Scientist: The target is natural killer cell antigen CD94, isoform X2, from Vulpes: MAVLLTESIQPTLSPGPITELQKGSDCCSCPKRWIGHQCNCYLFFDELKSWTESRDFCASQNSSLLHIQNRDELHFVSSSKRFYWIGVYYSKENGTWLWENGLALSQDLLQKIQTFDAKKCVIYSSSHSVLDVSCEDKHSFICKQELM

The starting nanobody, numbered sequentially, is: QVQLQESGGGLVQAGGSLRLSCAASGGTISDYNMGWFRQAPGKEREFVAASFRSGGSTYYADSVRGRFTISRDNAKNTVYLEMNSLKPEDTAVYYCAAERVGGSGPDDGGGDFFWGQGTQVTVSS

Computed backbone of the complex, before any changes:
Amino acid sequence: MAVLLTESIQPTLSPGPITELQKGSDCCSCPKRWIGHQCNCYLFFDELKSWTESRDFCASQNSSLLHIQNRDELHFVSSSKRFYWIGVYYSKENGTWLWENGLALSQDLLQKIQTFDAKKCVIYSSSHSVLDVSCEDKHSFICKQELM
Amino acid sequence: QVQLQESGGGLVQAGGSLRLSCAASGGTISDYNMGWFRQAPGKEREFVAASFRSGGSTYYADSVRGRFTISRDNAKNTVYLEMNSLKPEDTAVYYCAAERVGGSGPDDGGGDFFWGQGTQVTVSS
Repeated sequence: MAVLLTESIQPTLSPGPITELQKGSDCCSCPKRWIGHQCNCYLFFDELKSWTESRDFCASQNSSLLHIQNRDELHFVSSSKRFYWIGVYYSKENGTWLWENGLALSQDLLQKIQTFDAKKCVIYSSSHSVLDVSCEDKHSFICKQELM
Repeated sequence: QVQLQESGGGLVQAGGSLRLSCAASGGTISDYNMGWFRQAPGKEREFVAASFRSGGSTYYADSVRGRFTISRDNAKNTVYLEMNSLKPEDTAVYYCAAERVGGSGPDDGGGDFFWGQGTQVTVSS
């Protein structure tokens, strides 16, 4: 199957292969170089950036840093086997790490984060593993666009 | 492109110690985030330890923190995993991994996470 996907793209990215545009399904039609899964669109971005740079890049693409909602999504993103920034922050008010949409991280999906330092950012490192690390470290990341 | 070769695995009694080595060639480890992962039969590969280039920070999975230590020797272009107080559940194939730091550019593909061949560690009770 060939899909032509288009979106605002940073100058440093090469275009993916020419693909036929897929339309008319219950799943989303994703921009060029974005991968569709379960009616969400994902951009796996291999250039390493700090957490803030990664978040800002995703925002510039009308998207957000990855937030993992269920086991199928966790399995899907784990196939790349990289260190990825994910879209969490430490909520001093709630005393825990939350996805940027305000929901708590599920211990059933991900290992509990080992420290609670609001100055830290979180990477996903492999099956169910998350680490709080320096936000200035450079890592790959995944942008996610949700359908309504 | 970097190539990684693990060594130092073997059979050890519970409570014992091993040191794994990961020799790199075709690249300089100071340009990479380095890590150790492991895979037991029938299970997915899991994170063990990481040494990030920036600041020399090290990180460990809960199951090994306090028992394992990752370190680098830039002169030998080698990364180590010191494993102490070994338990039977540490039995696995241990893989060294390298993630290139800095923009890799569009032509490096999504696979710029380089893996070694693995070395078997078996901990007997």

Colleague: All structures and binding changes here are computed, not measured.

Scientist: Is the predicted effect of the binder's Phe52→Tyr on affinity positive, negative, or null?

Colleague: Negative. Neither version of this CDR2 residue yields a reliable pose, so contacts cannot explain it.

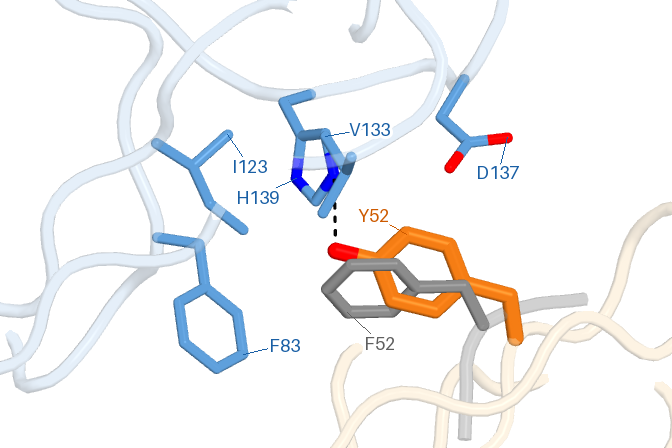
Phe52→Tyr with target Phe83, Ile123 and His139, showing the old side chain in gray, the new in orange and the target in blue. In every panel, a dashed line is a polar contact in that particular model; the description keeps to bonds found in a majority of the models.

Scientist: What impact does Phe52→Glu have on modelled binding strength?

Colleague: It decreases. An acid replaces a hydrophobic ring, but the placement is again too uncertain to interpret.

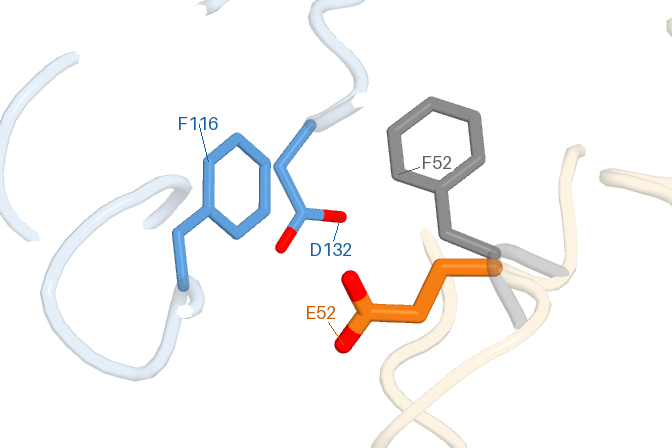
Phe52→Glu with target Phe116 and Asp132.

Scientist: How would Pro106→Val, in CDR3, change engagement with the target?

Colleague: Predicted engagement strengthens, making this variant the incumbent. A credible pose emerges, with Val106 against the target's Arg33, Leu43 and Phe45. Valine's branched hydrocarbon probably suits that patch, and removing proline may also free the backbone.

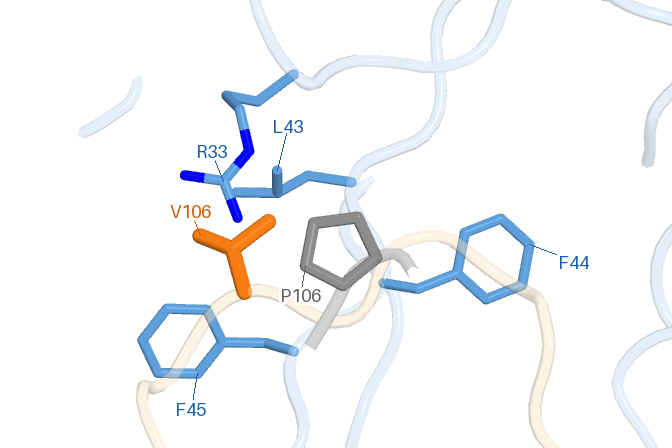
Pro106→Val with target Arg33, Leu43, Phe44 and Phe45.

Scientist: Is Phe113→Tyr positive, negative, or null for computed affinity?

Colleague: Negative. In CDR3, Phe113 rests against target Lys81 and Phe83. Tyrosine hydrogen-bonds to Lys81's backbone and contacts Lys81 and Arg82, but leaves Phe83. The pose shifts, bringing binder Tyr59 against target Leu131. These gains apparently don't repay the lost aromatic contact.

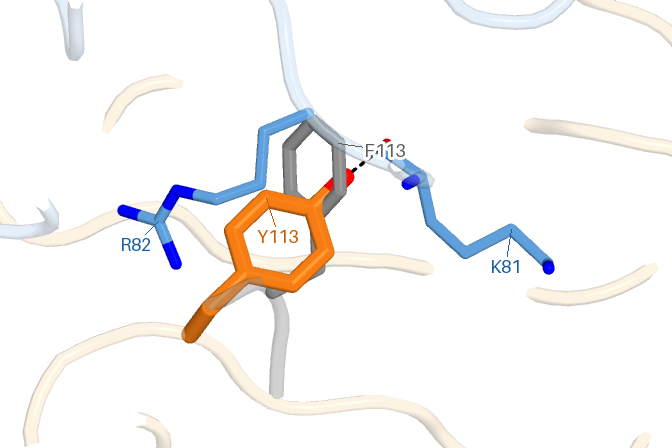
Phe113→Tyr with target Lys81 and Arg82.

Scientist: What does Gly105→Leu do to predicted binding strength?

Colleague: It falls sharply. The backbone of this CDR3 glycine hydrogen-bonds with target Asp46, including backbone to backbone. With leucine, no dependable pose remains, suggesting that this close approach needs glycine's smallness or flexibility.

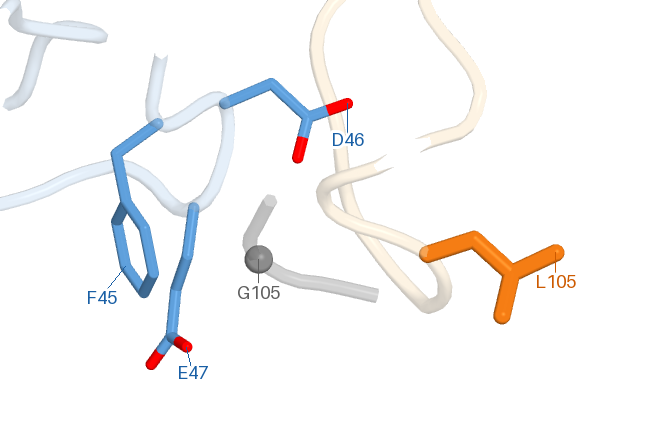
Gly105→Leu with target Phe45, Asp46 and Glu47.

Scientist: How would Phe52→Leu alter modelled engagement?

Colleague: It weakens it greatly. In the incumbent, Phe52 nestles against target Phe83, Ile123 and His139, whereas the leucine variant has no convincing placement. Since tyrosine and glutamate also fare worse, the site seems to prefer a flat ring without a polar tip.

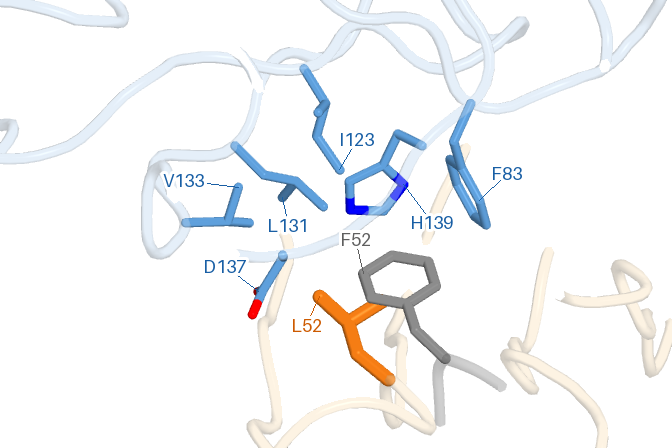
Phe52→Leu with target Phe83, Ile123 and His139.

Scientist: Is the expected effect of Glu99→Val on affinity positive, negative, or null?

Colleague: Strongly negative. Glu99, in CDR3, lies against target Arg82, forms a salt bridge with it and hydrogen-bonds to Phe83's backbone. Valine's side chain can make neither polar interaction, which plausibly explains why the pose becomes uncertain.

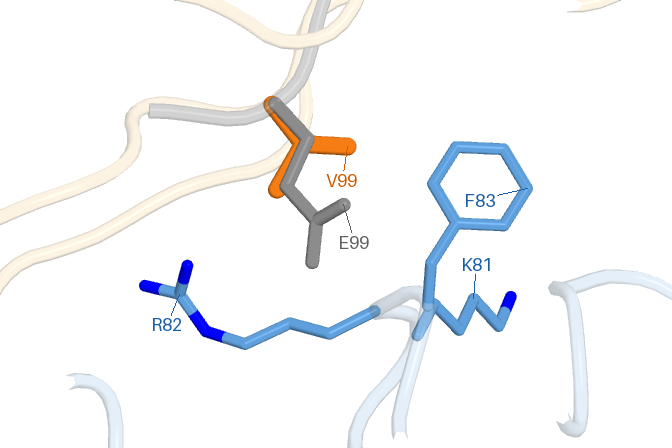
Glu99→Val with target Lys81, Arg82 and Phe83.

Scientist: What is the impact of Ser54→Thr on computed binding strength?

Colleague: It is essentially unaffected, so serine stays. Both residues only graze target Asp137 and Lys138 from CDR2, and the extra methyl appears to find little to do.

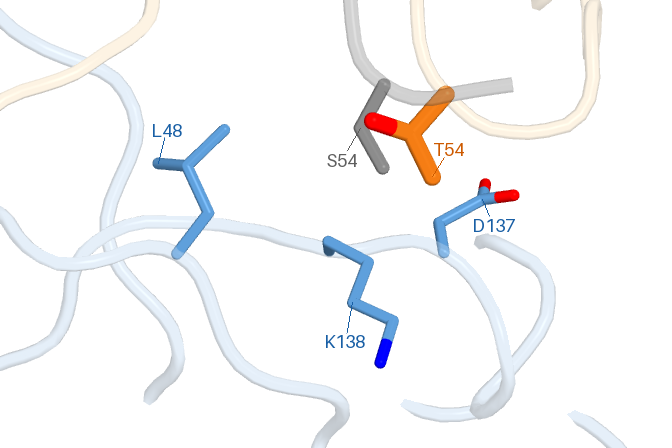
Ser54→Thr with target Leu48, Asp137 and Lys138.

Scientist: How would Arg100→Tyr change predicted engagement?

Colleague: It strengthens it, and tyrosine is carried forward. Either residue hydrogen-bonds to target Arg82 through its backbone, but binder Gly111 now gains a backbone bond with target Lys81. The benefit may be indirect, from settling CDR3 or removing positive charge near a basic stretch.

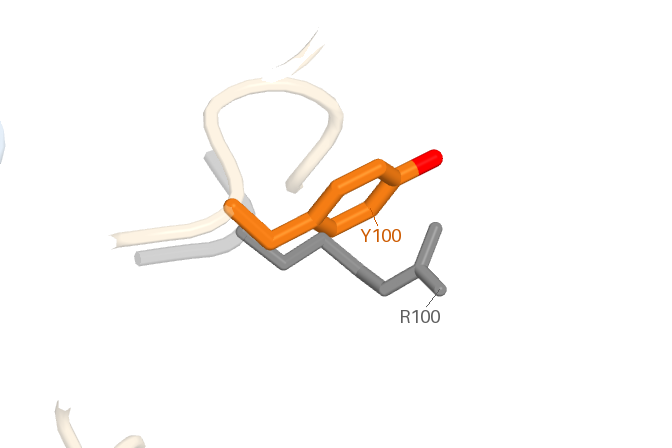
Arg100→Tyr, with no target residue close enough to draw.

Scientist: For modelled affinity, is Val101→Gly positive, negative, or null?

Colleague: Roughly null, and valine remains. It leans on target Leu48, which glycine hardly reaches, so this CDR3 contact seems to contribute little.

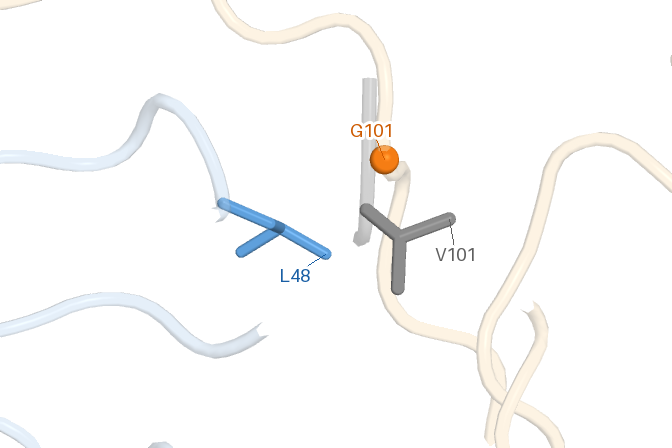
Val101→Gly with target Leu48.

Scientist: How does Asp107→Ser affect expected binding strength?

Colleague: It increases, giving a new incumbent. Asp107, in CDR3, forms a salt bridge with target Arg82 but sits beside the negatively charged Asp46. Serine keeps the backbone bond with target Phe44 and still touches Asp46. Relieving repulsion probably outweighs losing the bridge, some contact with Phe44 and binder Ser104's backbone bond to Asp46.

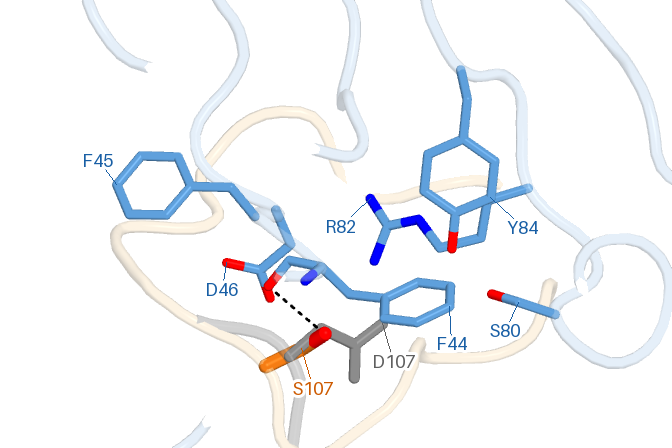
Asp107→Ser with target Phe44, Asp46 and Arg82.

Scientist: What would Gly109→Glu do to computed engagement?

Colleague: It leaves it about unchanged, so glycine stays. This CDR3 glycine skims target Ile35, Phe44 and Ser80, while glutamate finds no lasting partner. Binder Phe37, Asp62 and Ser107 gain contacts with target Phe83, Gln114 and Phe44, respectively, without evident benefit.

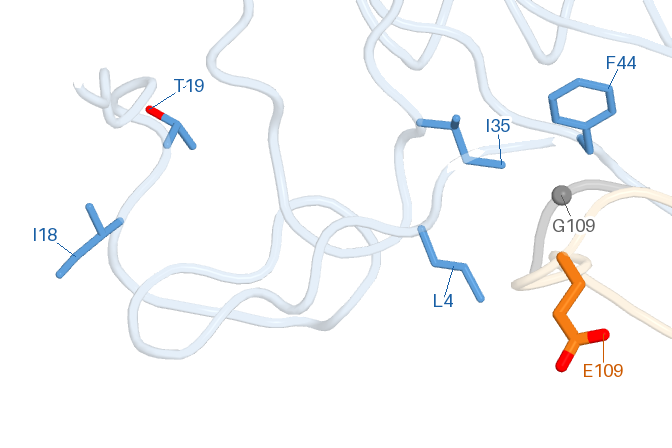
Gly109→Glu with target Ile35 and Phe44.

Scientist: Is Ala50→Asp predicted to be positive, negative, or null for affinity?

Colleague: Heavily negative. Ala50, in CDR2, lightly brushes target Phe83, and aspartate leaves no trustworthy pose. Burying a charge beside that ring is probably costly, so even a faint contact can restrict what fits.

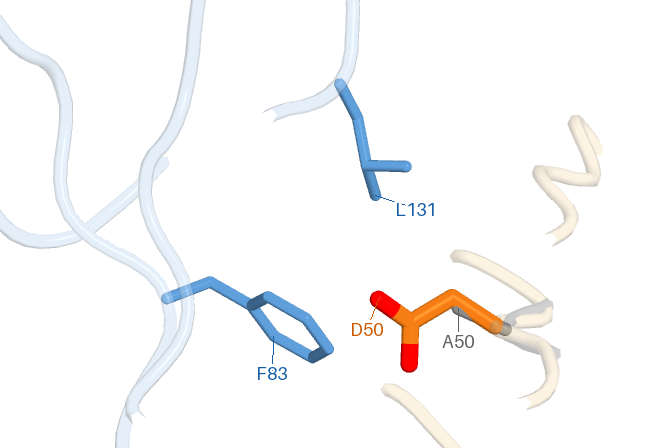
Ala50→Asp with target Phe83 and Leu131.

Scientist: What impact do Arg53→Leu and Gly109→Asn together have on modelled binding strength?

Colleague: It increases, and both mutations are kept. Position 53, in CDR2, has no persistent target contact before or after, and Asn109 gives up glycine's glancing ones. Elsewhere, binder Phe37 meets target Phe83, while binder Ser54 settles against target Asp137 and hydrogen-bonds to Lys138's backbone. The effect looks indirect, and neither mutation can be credited alone.

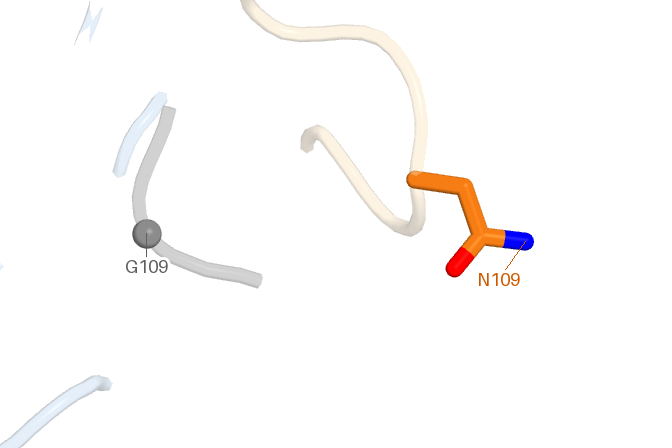
Gly109→Asn, with no target residue near enough to show.

Scientist: How would Val101→Ile change expected engagement?

Colleague: It leaves it much the same, so valine stays. Both touch target Leu48. New backbone hydrogen bonds, from binder Ser104 and Gly105 to target Asp46 and from binder Gly111 to target Ser80, bring no clear advantage. As with glycine, size here seems unimportant.

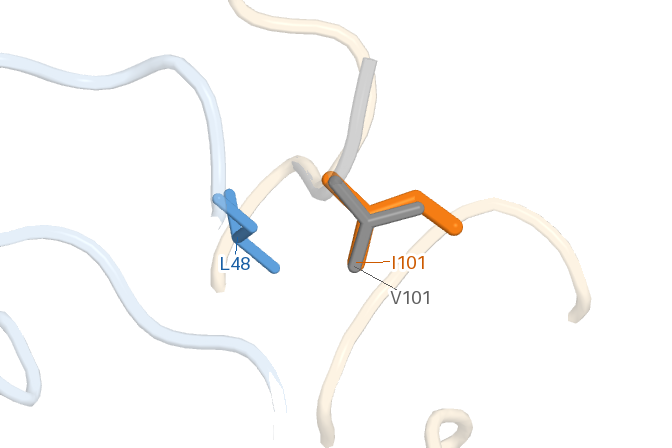
Val101→Ile with target Leu48.

Scientist: Which design is best overall?

Colleague: The one carrying Arg53→Leu, Arg100→Tyr, Pro106→Val, Asp107→Ser and Gly109→Asn: QVQLQESGGGLVQAGGSLRLSCAASGGTISDYNMGWFRQAPGKEREFVAASFLSGGSTYYADSVRGRFTISRDNAKNTVYLEMNSLKPEDTAVYYCAAEYVGGSGVSDNGGDFFWGQGTQVTVSS

It is predicted to bind far better than the start, with moderate confidence in its interface.

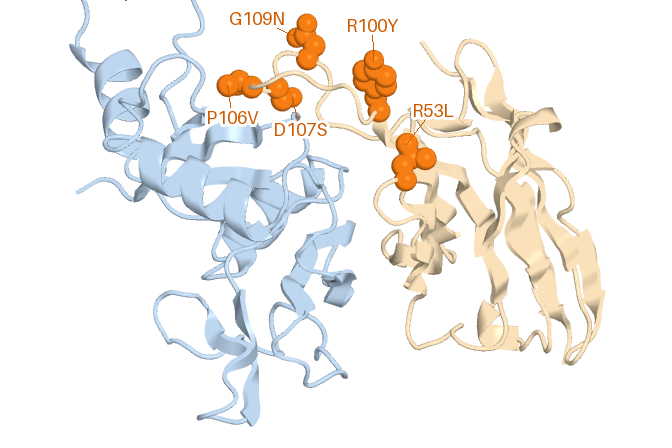
The final complex, with the target pale blue, the binder pale orange and side chains that differ from the start as orange spheres.

Scientist: What does this target want from a binder?

Colleague: The predictions favor aromatic rings around target Phe83, supplied by binder Phe52 and Phe113 and by framework Phe37 and Phe47, though those last two are untested. They also favor an acid at binder position 99, paired with target Arg82.

Along target Leu43 to Asp46, they favor close backbone hydrogen bonding, with binder glycine at 105, hydrophobic valine at 106 and small, neutral serine at 107, which finally hydrogen-bonds to Asp46. Tyrosine is preferred over arginine at binder position 100, while 54 and 101 tolerate the changes tried.

The things to avoid, by these predictions, are replacing the binder's Phe52, Glu99 or Phe113, adding bulk at 105, and placing an acid at 50 or 107, beside the target's Phe83 or Asp46.